Tuning a helical minibinder against a Tannerella Rieske protein

The target, a Rieske domain-containing protein from Tannerella: MTRRLHTLLLAAALLLTIAACTEKNPIDNYPVALRLDLTFSDKALRTTPSAATYTRHSHPLNNAYRAFGFGGVLVVHGIDGEYYAFDLACPHENLRSVLIEPDADVIYAICPQCGTKYLINDGSGAVVEGPSRHGLKRYNVGREGVSTLVVYN

The starting design, a 64-residue minibinder: SWRIIIYYITIRLIKEMIKNTKIIKKAIKKTKNKRIRKRLRKQLRKIIIKYFIKIQKNIIILEA

A model of the two together, with the target as the first chain:
């Protein structure tokens, strides 16, 4: 009883502390629904590294681009060959109008207002430096066939 | 021929690997944050393995 029970209690306590350390991203939940055609409309994302931004001002609202999240969507084709997606809004500023900007090498994205630098190439959105206490809000990327990406939340 | 196509693809993969390795190594060098540097080193290992497998597959096909 004693040793196995102690081990289970320690494991449970560790799991509870891990869960308690997670903090919710301040960016509000708005729907994300994009279908990206890598052979045509969105073919700029085929190269690595690359990034593309999707907002209501830059893209039409249609069957492919149905919902743009809070500030918009940043899609990254990382140098690892994987696709990642984030909300364009800076979590520190928390405004639909203050949008991060990817660097030329698509390693970081930088908020032009507060200067926070975020790691985008590995899909984490982690804060590299700057005042933000939160990383970028992340979205899911899936595939439909060989040439279509689906970005959703 | 198909051999020429595979040869061309392989050269392009090697060029891409060199470019992307250089990009990530530069970022590792510039980063003071230990946690972020660890993530970038993980990325470097991932892309080296990924390119090695792809290039090796093409070399095997060319030798057949």
């Amino acid at each position: 009883m004693t040793r196995r029970l102690h081990t289970l209690l320690l494991a449970a306590a560790l799991l509870l502390t891990i869960a308690a350390c997670t903090e919710k991203n301040p960016i509000d939940n708005y729907p994300v629904a994009l279908r990206l055609d890598l052979t045509f409309s969105d073919k700029a994302l085929r190269t690595t590294p690359s990034a593309a931004t999707y907002t209501r001002h830059s893209h039409p609202l249609n069957n492919a681009y149905r919902a743009f999240g809070f500030g918009g969507v940043l899609v990254v084709h990382g140098i690892d060959g994987e696709y990642y997606a984030f909300d364009l809004a800076c979590p520190h500023e928390n405004l639909r109008s203050v949008l991060i900007e990817p660097d030329a090498d698509v390693i970081y994205a930088i908020c032009p207002q507060c200067g926070t630098k975020y790691l985008i190439n590995d899909g984490s959105g982690a804060v590299v430096e700057g005042p933000s206490r939160h990383g970028l809000k992340r979205y899911n990327v899936g595939r439909e066939g060989v040439s279509t990406l689906v970005v959703y939340n | 021929s198909w051999r020429i196509i595979i040869y061309y693809i392989t050269i392009r993969l090697i060029k891409e690997m060199i470019k992307n390795t250089k990009i990530i190594k530069k970022a590792i060098k510039k980063t003071k944050n230990k946690r972020i540097r660890k993530r970038l080193r993980k990325q470097l290992r991932k892309i080296i393995i990924k390119y090695f497998i792809k290039i090796q597959k093409n070399i095997i096909i060319l030798e057949a």

The site consisted mostly of loops, with a few strand residues. The binder's first helix lay against target Thr48, Pro49, Ile79, Asp105 and Ile107, and its connecting loop reached target Tyr108 and Val128. Its second helix met target Leu119, Asn121 and Val128, shared Ile79 with the first, and set positive side chains against the target's acidic Asp80, Glu82 and Asp122.

All structures here were modeled rather than measured, so every effect on binding is a prediction too. Each step made one or more replacements in the best design so far, called the reference.

1. Q43L replaced a glutamine in the binder's second helix that had rested against target Asp80 and Asp122 and hydrogen-bonded to Asn121. The verdict on predicted binding: improved, and the variant became the reference. Leucine gave up the hydrogen bonds and packed against target Ile79, Asp80 and Asn121. Covering the nonpolar Ile79 was probably worth more than the polar contacts it cost.

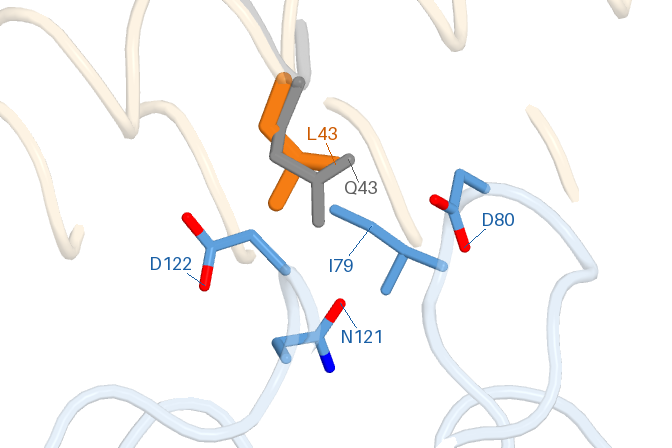
Q43L beside target Ile79, Asp80, Asn121 and Asp122, with the old side chain in gray, the new one in orange and target residues in blue. Throughout, dashed lines are the polar contacts of just the one model drawn; a bond that most other predictions lack is treated as absent in the text.

2. K19T+L43R changed a first-helix lysine that hydrogen-bonded to the backbone of target Thr48, along with the new leucine beside target Ile79. The pair was expected to weaken the complex greatly and was dropped. The variant could not be placed reliably on the target, leaving its contacts unknown. A charge beside Ile79 may have been costly, but either replacement could have been responsible.

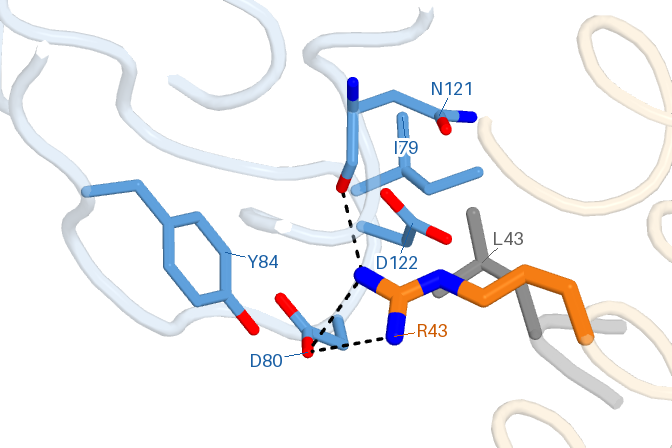
L43R with target Ile79, Asp80, Tyr84, Asn121 and Asp122.

3. E16N+L43I altered a first-helix glutamate lying against target Thr48 and swapped the leuc­ine on target Ile79, Asp80 and Asn121 for its isomer. Against the reference, this variant was predicted to bind far more weakly, and it was set aside. Binder Asn16 found no stable contact, Ile43 touched only target Asp122, and binder Ile36 came off target Leu119. Isoleucine branches closer to the backbone, so shape may matter as much as greasiness here, though its effect was not isolated.

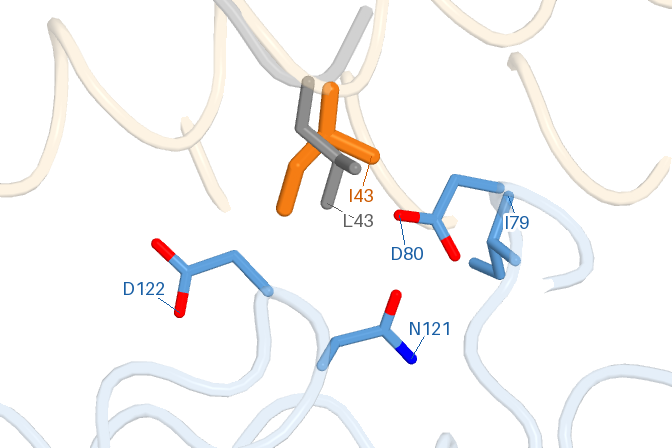
L43I with target Ile79, Asp80, Asn121 and Asp122.

4. I47R put arginine in place of a second-helix isoleucine that sat on target Ile79 and Asp80. Computed binding went down sharply, so the isoleucine stayed. Arginine still touched both residues and added a hydrogen bond to the Ile79 backbone. Elsewhere, binder Ile23 gained contact with Ile79 while Leu43 lost it, and binder Lys19 and Asn33 lost their bonds to the target backbone. The long side chain seems to have unsettled the wider interface.

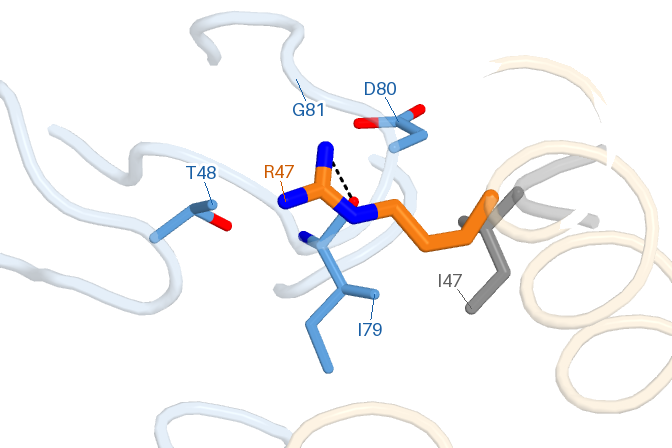
I47R with target Thr48, Ile79, Asp80 and Gly81.

5. A27K+N33R enlarged a first-helix alanine touching target Ile107 and a loop asparagine bonded to the backbone of target Val128. As far as modeled binding went, the pair was highly detrimental and was not kept. Binder Lys27 formed a salt bridge with target Asp105 and lay along Ile107 and Tyr108, while binder Arg33 bonded to the backbone of target Val127. However, binder Lys19, Ile23 and Lys26 lost their links to target Thr48, Pro49 and Asp105, respectively, suggesting that the first helix had been nudged out of place.

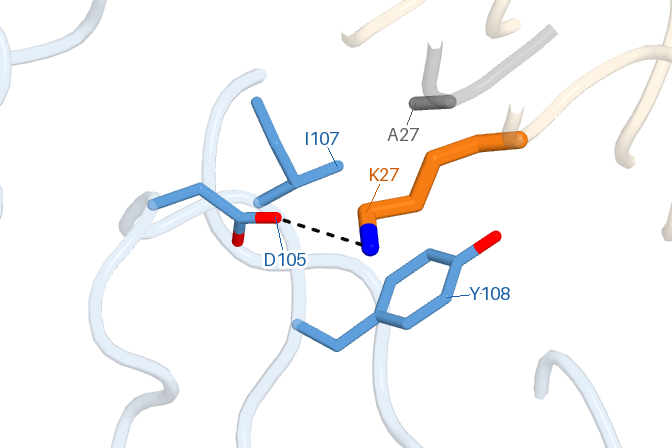
A27K with target Asp105, Ile107 and Tyr108.

6. N20V+I36M changed a first-helix asparagine against target Ile79 and a second-helix isoleucine against target Leu119 and Val128. Introducing them was predicted to lower binding greatly, and the reference stood. No trustworthy bound arrangement emerged, so contacts could not explain the loss or assign it to either replacement.

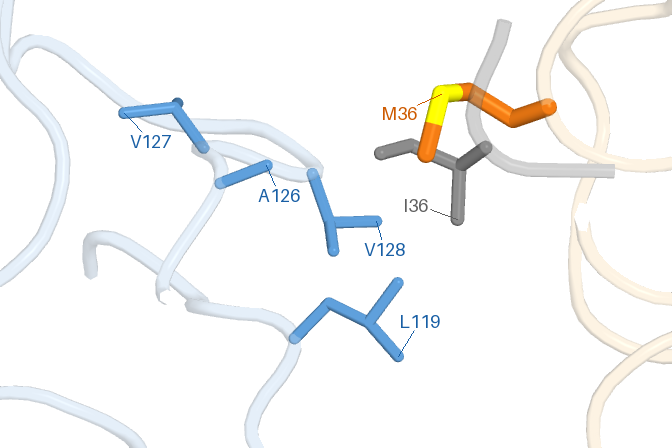
I36M, with the variant laid onto the earlier design's pose, beside target Leu119, Ala126, Val127 and Val128.

7. K19M+I24F replaced two first-helix residues, the lysine bonded to the backbone of target Thr48 and an isoleucine touching target Ile79. The computed verdict was much worse binding, and neither was kept. Again the binder's placement was uncertain. A phenyl ring might have been too bulky for the space, but that could not be separated from the loss of the lysine.

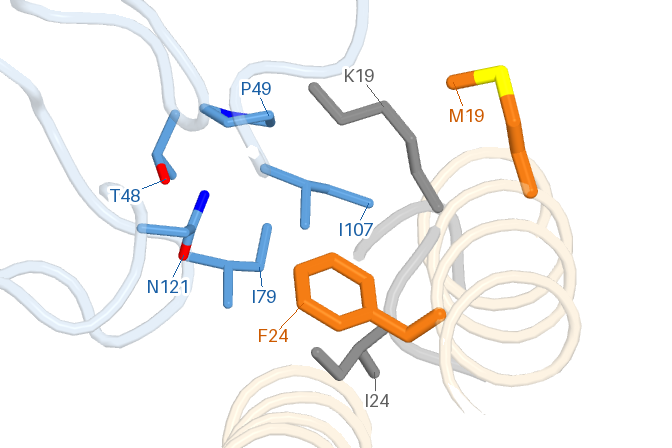
K19M+I24F with target Thr48, Pro49, Ile79, Ile107 and Asn121.

8. K26R exchanged the first-helix lysine that formed a salt bridge with target Asp105. This was expected to leave the complex about as stable as before, so the lysine remained. Arginine made the same bridge, suggesting that either positive side chain could serve.

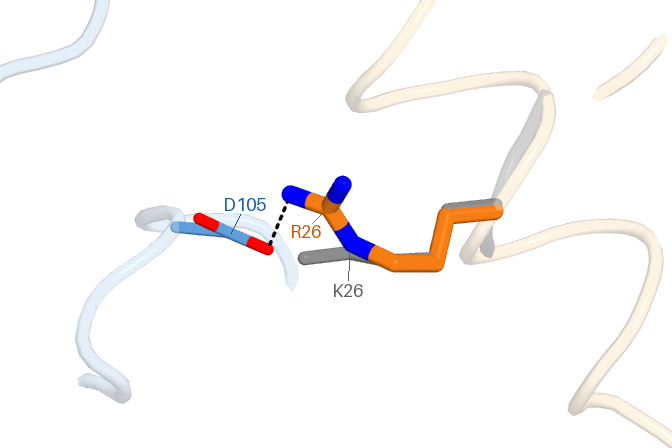
K26R with target Asp105.

9. K50Y replaced a second-helix lysine that touched target Asp80, hydrogen-bonded to its backbone and paired with target Glu82. Compared with the reference, the variant was predicted to bind more weakly and was passed over. Tyrosine lay against target Asp80 and Gly81 without either polar interaction, and binder Ile47 lost contact with Asp80. In this setting, the ring apparently did not repay those losses.

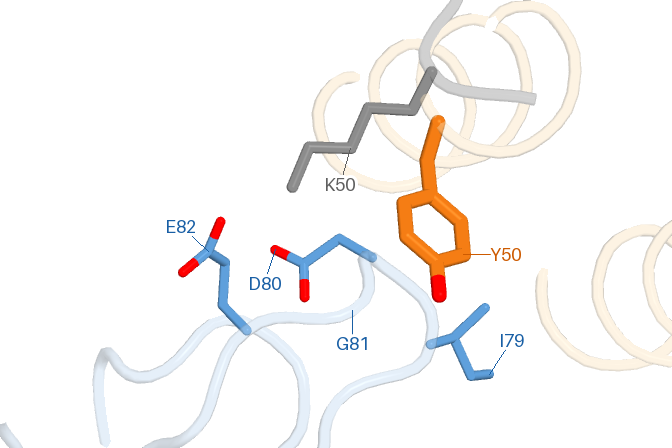
K50Y with target Ile79, Asp80, Gly81 and Glu82.

10. K46A trimmed a second-helix lysine that both leaned on target Asp80 and formed a salt bridge with it. Predicted binding went down, so the lysine was retained. Alanine made no lasting contact with the target. The likely cost was the missing charge pair, together with the packing supplied by lysine's long carbon chain.

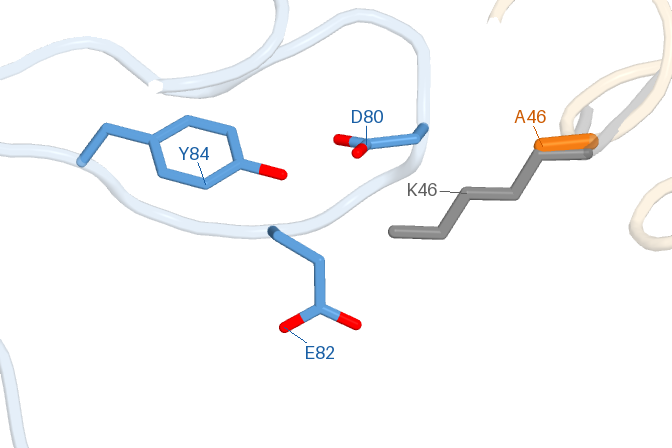
K46A with target Asp80, Glu82 and Tyr84.

11. T31E+I47G changed a loop threonine hydrogen-bonded to target Tyr108 and removed the isoleucine side chain over target Ile79 and Asp80. For modeled binding the pair was beneficial, and both entered the reference. Binder Glu31 kept the bond to Tyr108, while Gly47 only grazed the target. Binder Glu16 and Asn20 gained hydrogen bonds to target Thr48, and binder Leu43 reached target Asp122. Less bulk may have let the helices settle differently, but neither replacement could be credited alone.

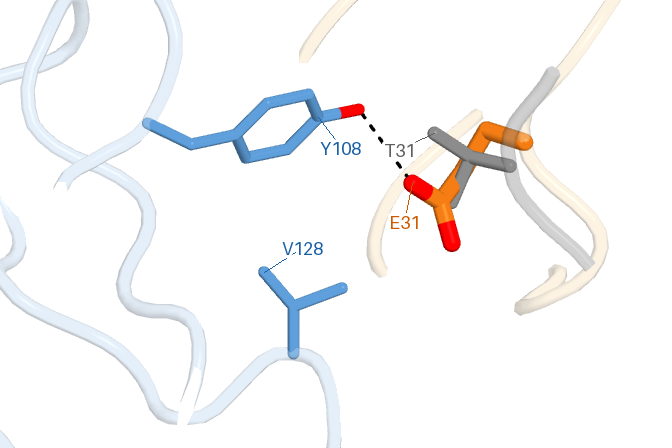
T31E with target Tyr108 and Val128.

12. I24M+G47V altered the first-helix isoleucine on target Ile79 and the glycine skimming target Ile79 and Asp80. Introducing the pair lowered predicted binding steeply, and it was discarded. Both new side chains touched Ile79, and valine also met Asp80. Binder Arg39 and Lys50 gained hydrogen bonds but lost their packing against target Leu119 and Asp80, respectively, and binder Glu16 lost its bond to the backbone of target Thr48. Repacking around Ile79 may have shifted both helices.

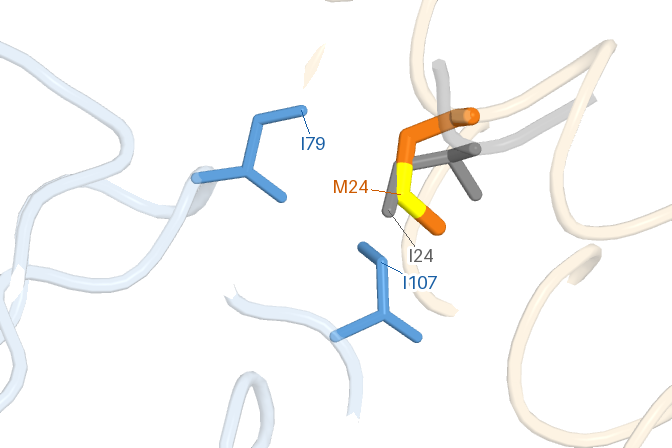
I24M with target Ile79 and Ile107.

13. R39Y replaced a second-helix arginine that lay across target Leu119 and formed a salt bridge with Asp122. The verdict on predicted binding: greatly worsened, so arginine stayed. Tyrosine still touched Leu119 but could not supply the charge, probably a major part of the loss. Although binder Asn20 gained a bond to the backbone of target Ile79, binder Glu16, Ile36 and Leu43 each gave up an interaction.

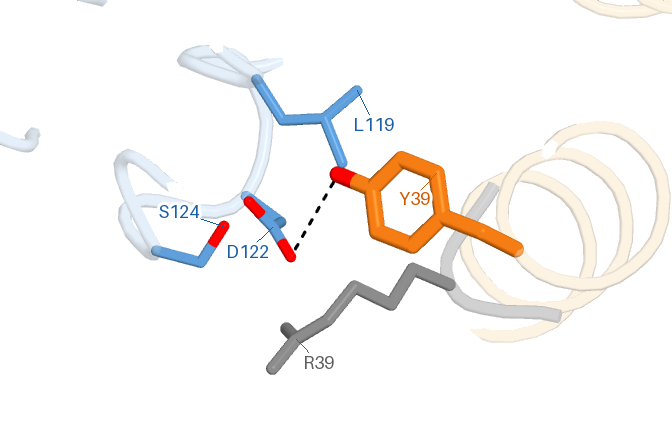
R39Y with target Leu119, Asp122 and Ser124.

14. Y51N shortened a second-helix tyrosine that, in the reference, hydrogen-bonded to target Thr48. The strength of the complex was expected to be essentially unchanged, and the tyrosine was kept. Asparagine had no consistent partner, binder Glu16 switched its bond from the backbone of Thr48 to the side chain, and binder Lys50 lost its bridge to target Glu82. Neither that bridge nor the tyrosine's bond appeared essential here.

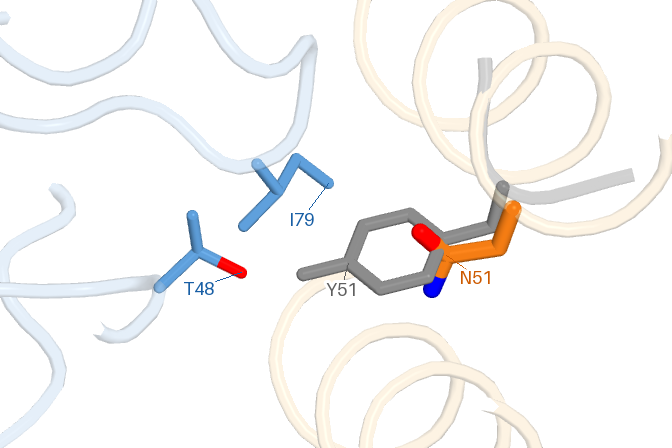
Y51N with target Thr48 and Ile79.

15. G47K+K50Y changed the glycine near target Ile79 and Asp80 and the lysine that contacted target Asp80 and Glu82. Set against the reference, the variant was computed to bind far more weakly and was rejected. Binder Lys47 met Ile79, but Tyr50 scarcely reached Asp80, and binder Lys19, Asn20 and Tyr51 all lost hydrogen bonds to target Thr48. The resemblance to I47R suggested that a long, positive side chain fits poorly at position 47, though the tyrosine may have contributed.

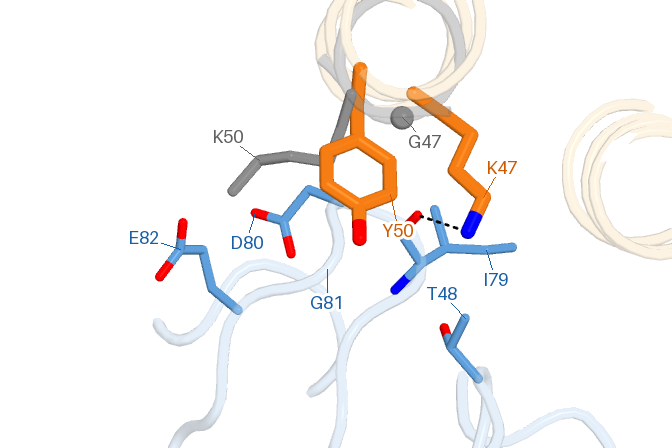
G47K+K50Y with target Thr48, Ile79, Asp80, Gly81 and Glu82.

16. R35N replaced an arginine early in the second helix that hydrogen-bonded to the backbone of target Val127. Predicted binding stayed roughly put, and the reference did not change. Asparagine made no persistent contact, so the arginine's bond was probably worth little, as is common when water can take a partner's place.

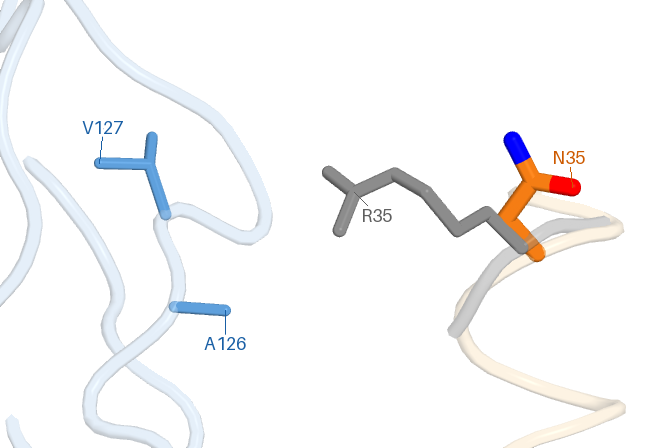
R35N with target Ala126 and Val127.

17. R12F+K50Y changed a first-helix arginine with no regular target contact and the lysine beside target Asp80 and Glu82. In terms of predicted binding, the combination was beneficial, and it became the reference. Binder Phe12 rested on target Thr47, extending the interface, while binder Tyr50 covered target Asp80 and Gly81. Since K50Y alone had been unfavorable in step 9, phenylalanine was the likelier source of the gain. That step used a different reference, however, and R12F was not tried alone.

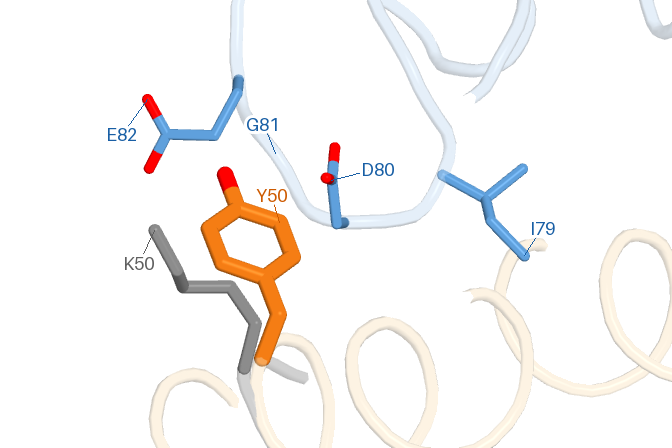
K50Y beside target Ile79, Asp80, Gly81 and Glu82.

18. Y50T put a small polar residue in place of the tyrosine over target Asp80 and Gly81. Introducing it left modeled binding about the same, so tyrosine carried forward. Threonine touched Asp80 and hydrogen-bonded to its backbone, while binder Asn20, Ala27 and Asn33 picked up contacts with target Thr48, Ile107 and Val128, respectively. These gains may have offset the missing ring, or the ring may have contributed little.

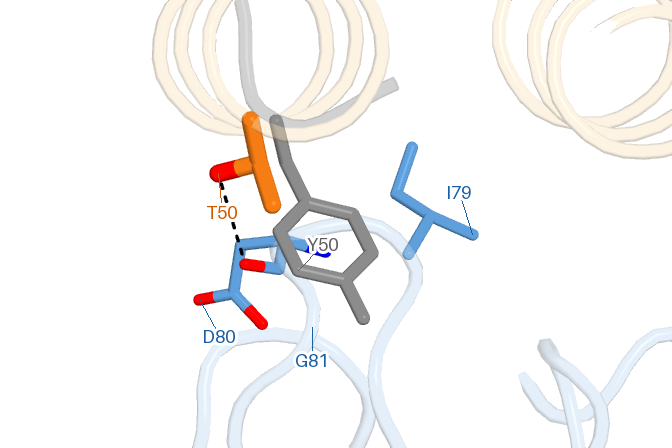
Y50T with target Ile79, Asp80 and Gly81.

19. I18K+K26R changed two first-helix residues, an isoleucine with no settled target contact and the lysine paired with target Asp105. The verdict on computed binding: about steady, and neither was adopted. Binder Lys18 found no partner either, and Arg26 preserved the salt bridge, consistent with step 8.

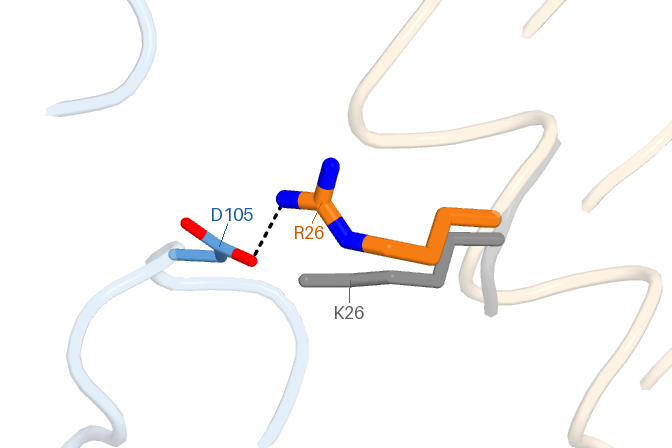
K26R beside target Asp105.

The best design came from step 17 and carried R12F+T31E+Q43L+I47G+K50Y. It was predicted to bind far better than the starting design, with a confidently modeled interface.

Its sequence: SWRIIIYYITIFLIKEMIKNTKIIKKAIKKEKNKRIRKRLRKLLRKGIIYYFIKIQKNIIILEA

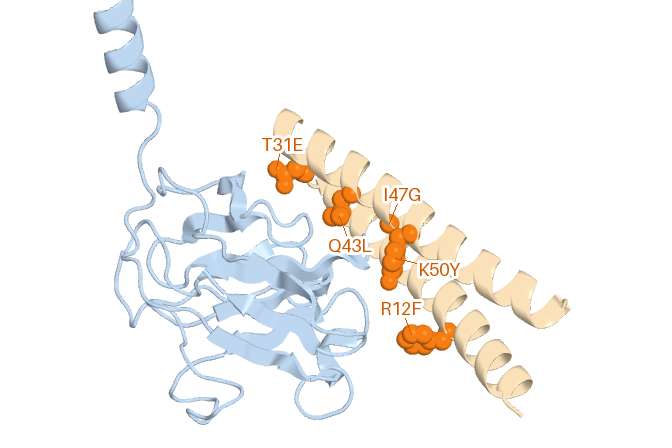
The whole final complex, with the target in pale blue, the binder in pale orange and side chains that differ from the start as orange spheres.

For this target, the predictions favored well-fitted nonpolar packing around target Ile79 and Ile107, flanked by positive charges facing the aspartates. On the binder, Ile23, Ile24 and Leu43 supplied much of that packing, with the clearest evidence for leucine at 43. Single replacements also supported keeping binder Arg39 opposite target Asp122 and binder Lys46 opposite target Asp80. Either lysine or arginine at binder position 26 suited target Asp105.

The favored design also held target Thr48 with hydrogen bonds from binder Glu16, Lys19 and Asn20. Phenylalanine at binder position 12, glutamate at 31 and glycine at 47 belonged to favorable pairs, although their individual contributions remained uncertain. Binder positions 35 and 51 tolerated asparagine, and position 50 accepted threonine about as well as tyrosine.

The predictions argued against removing the positive charge at binder position 39 or 46 and against long, positive side chains at 47. More tentatively, because the evidence came from paired replacements, they disfavored isoleucine or arginine at 43, methionine or phenylalanine at 24, and the combinations A27K+N33R and N20V+I36M. Several variants gained a local contact while losing others farther away, so a replacement was best judged by how the whole binder sat on the target.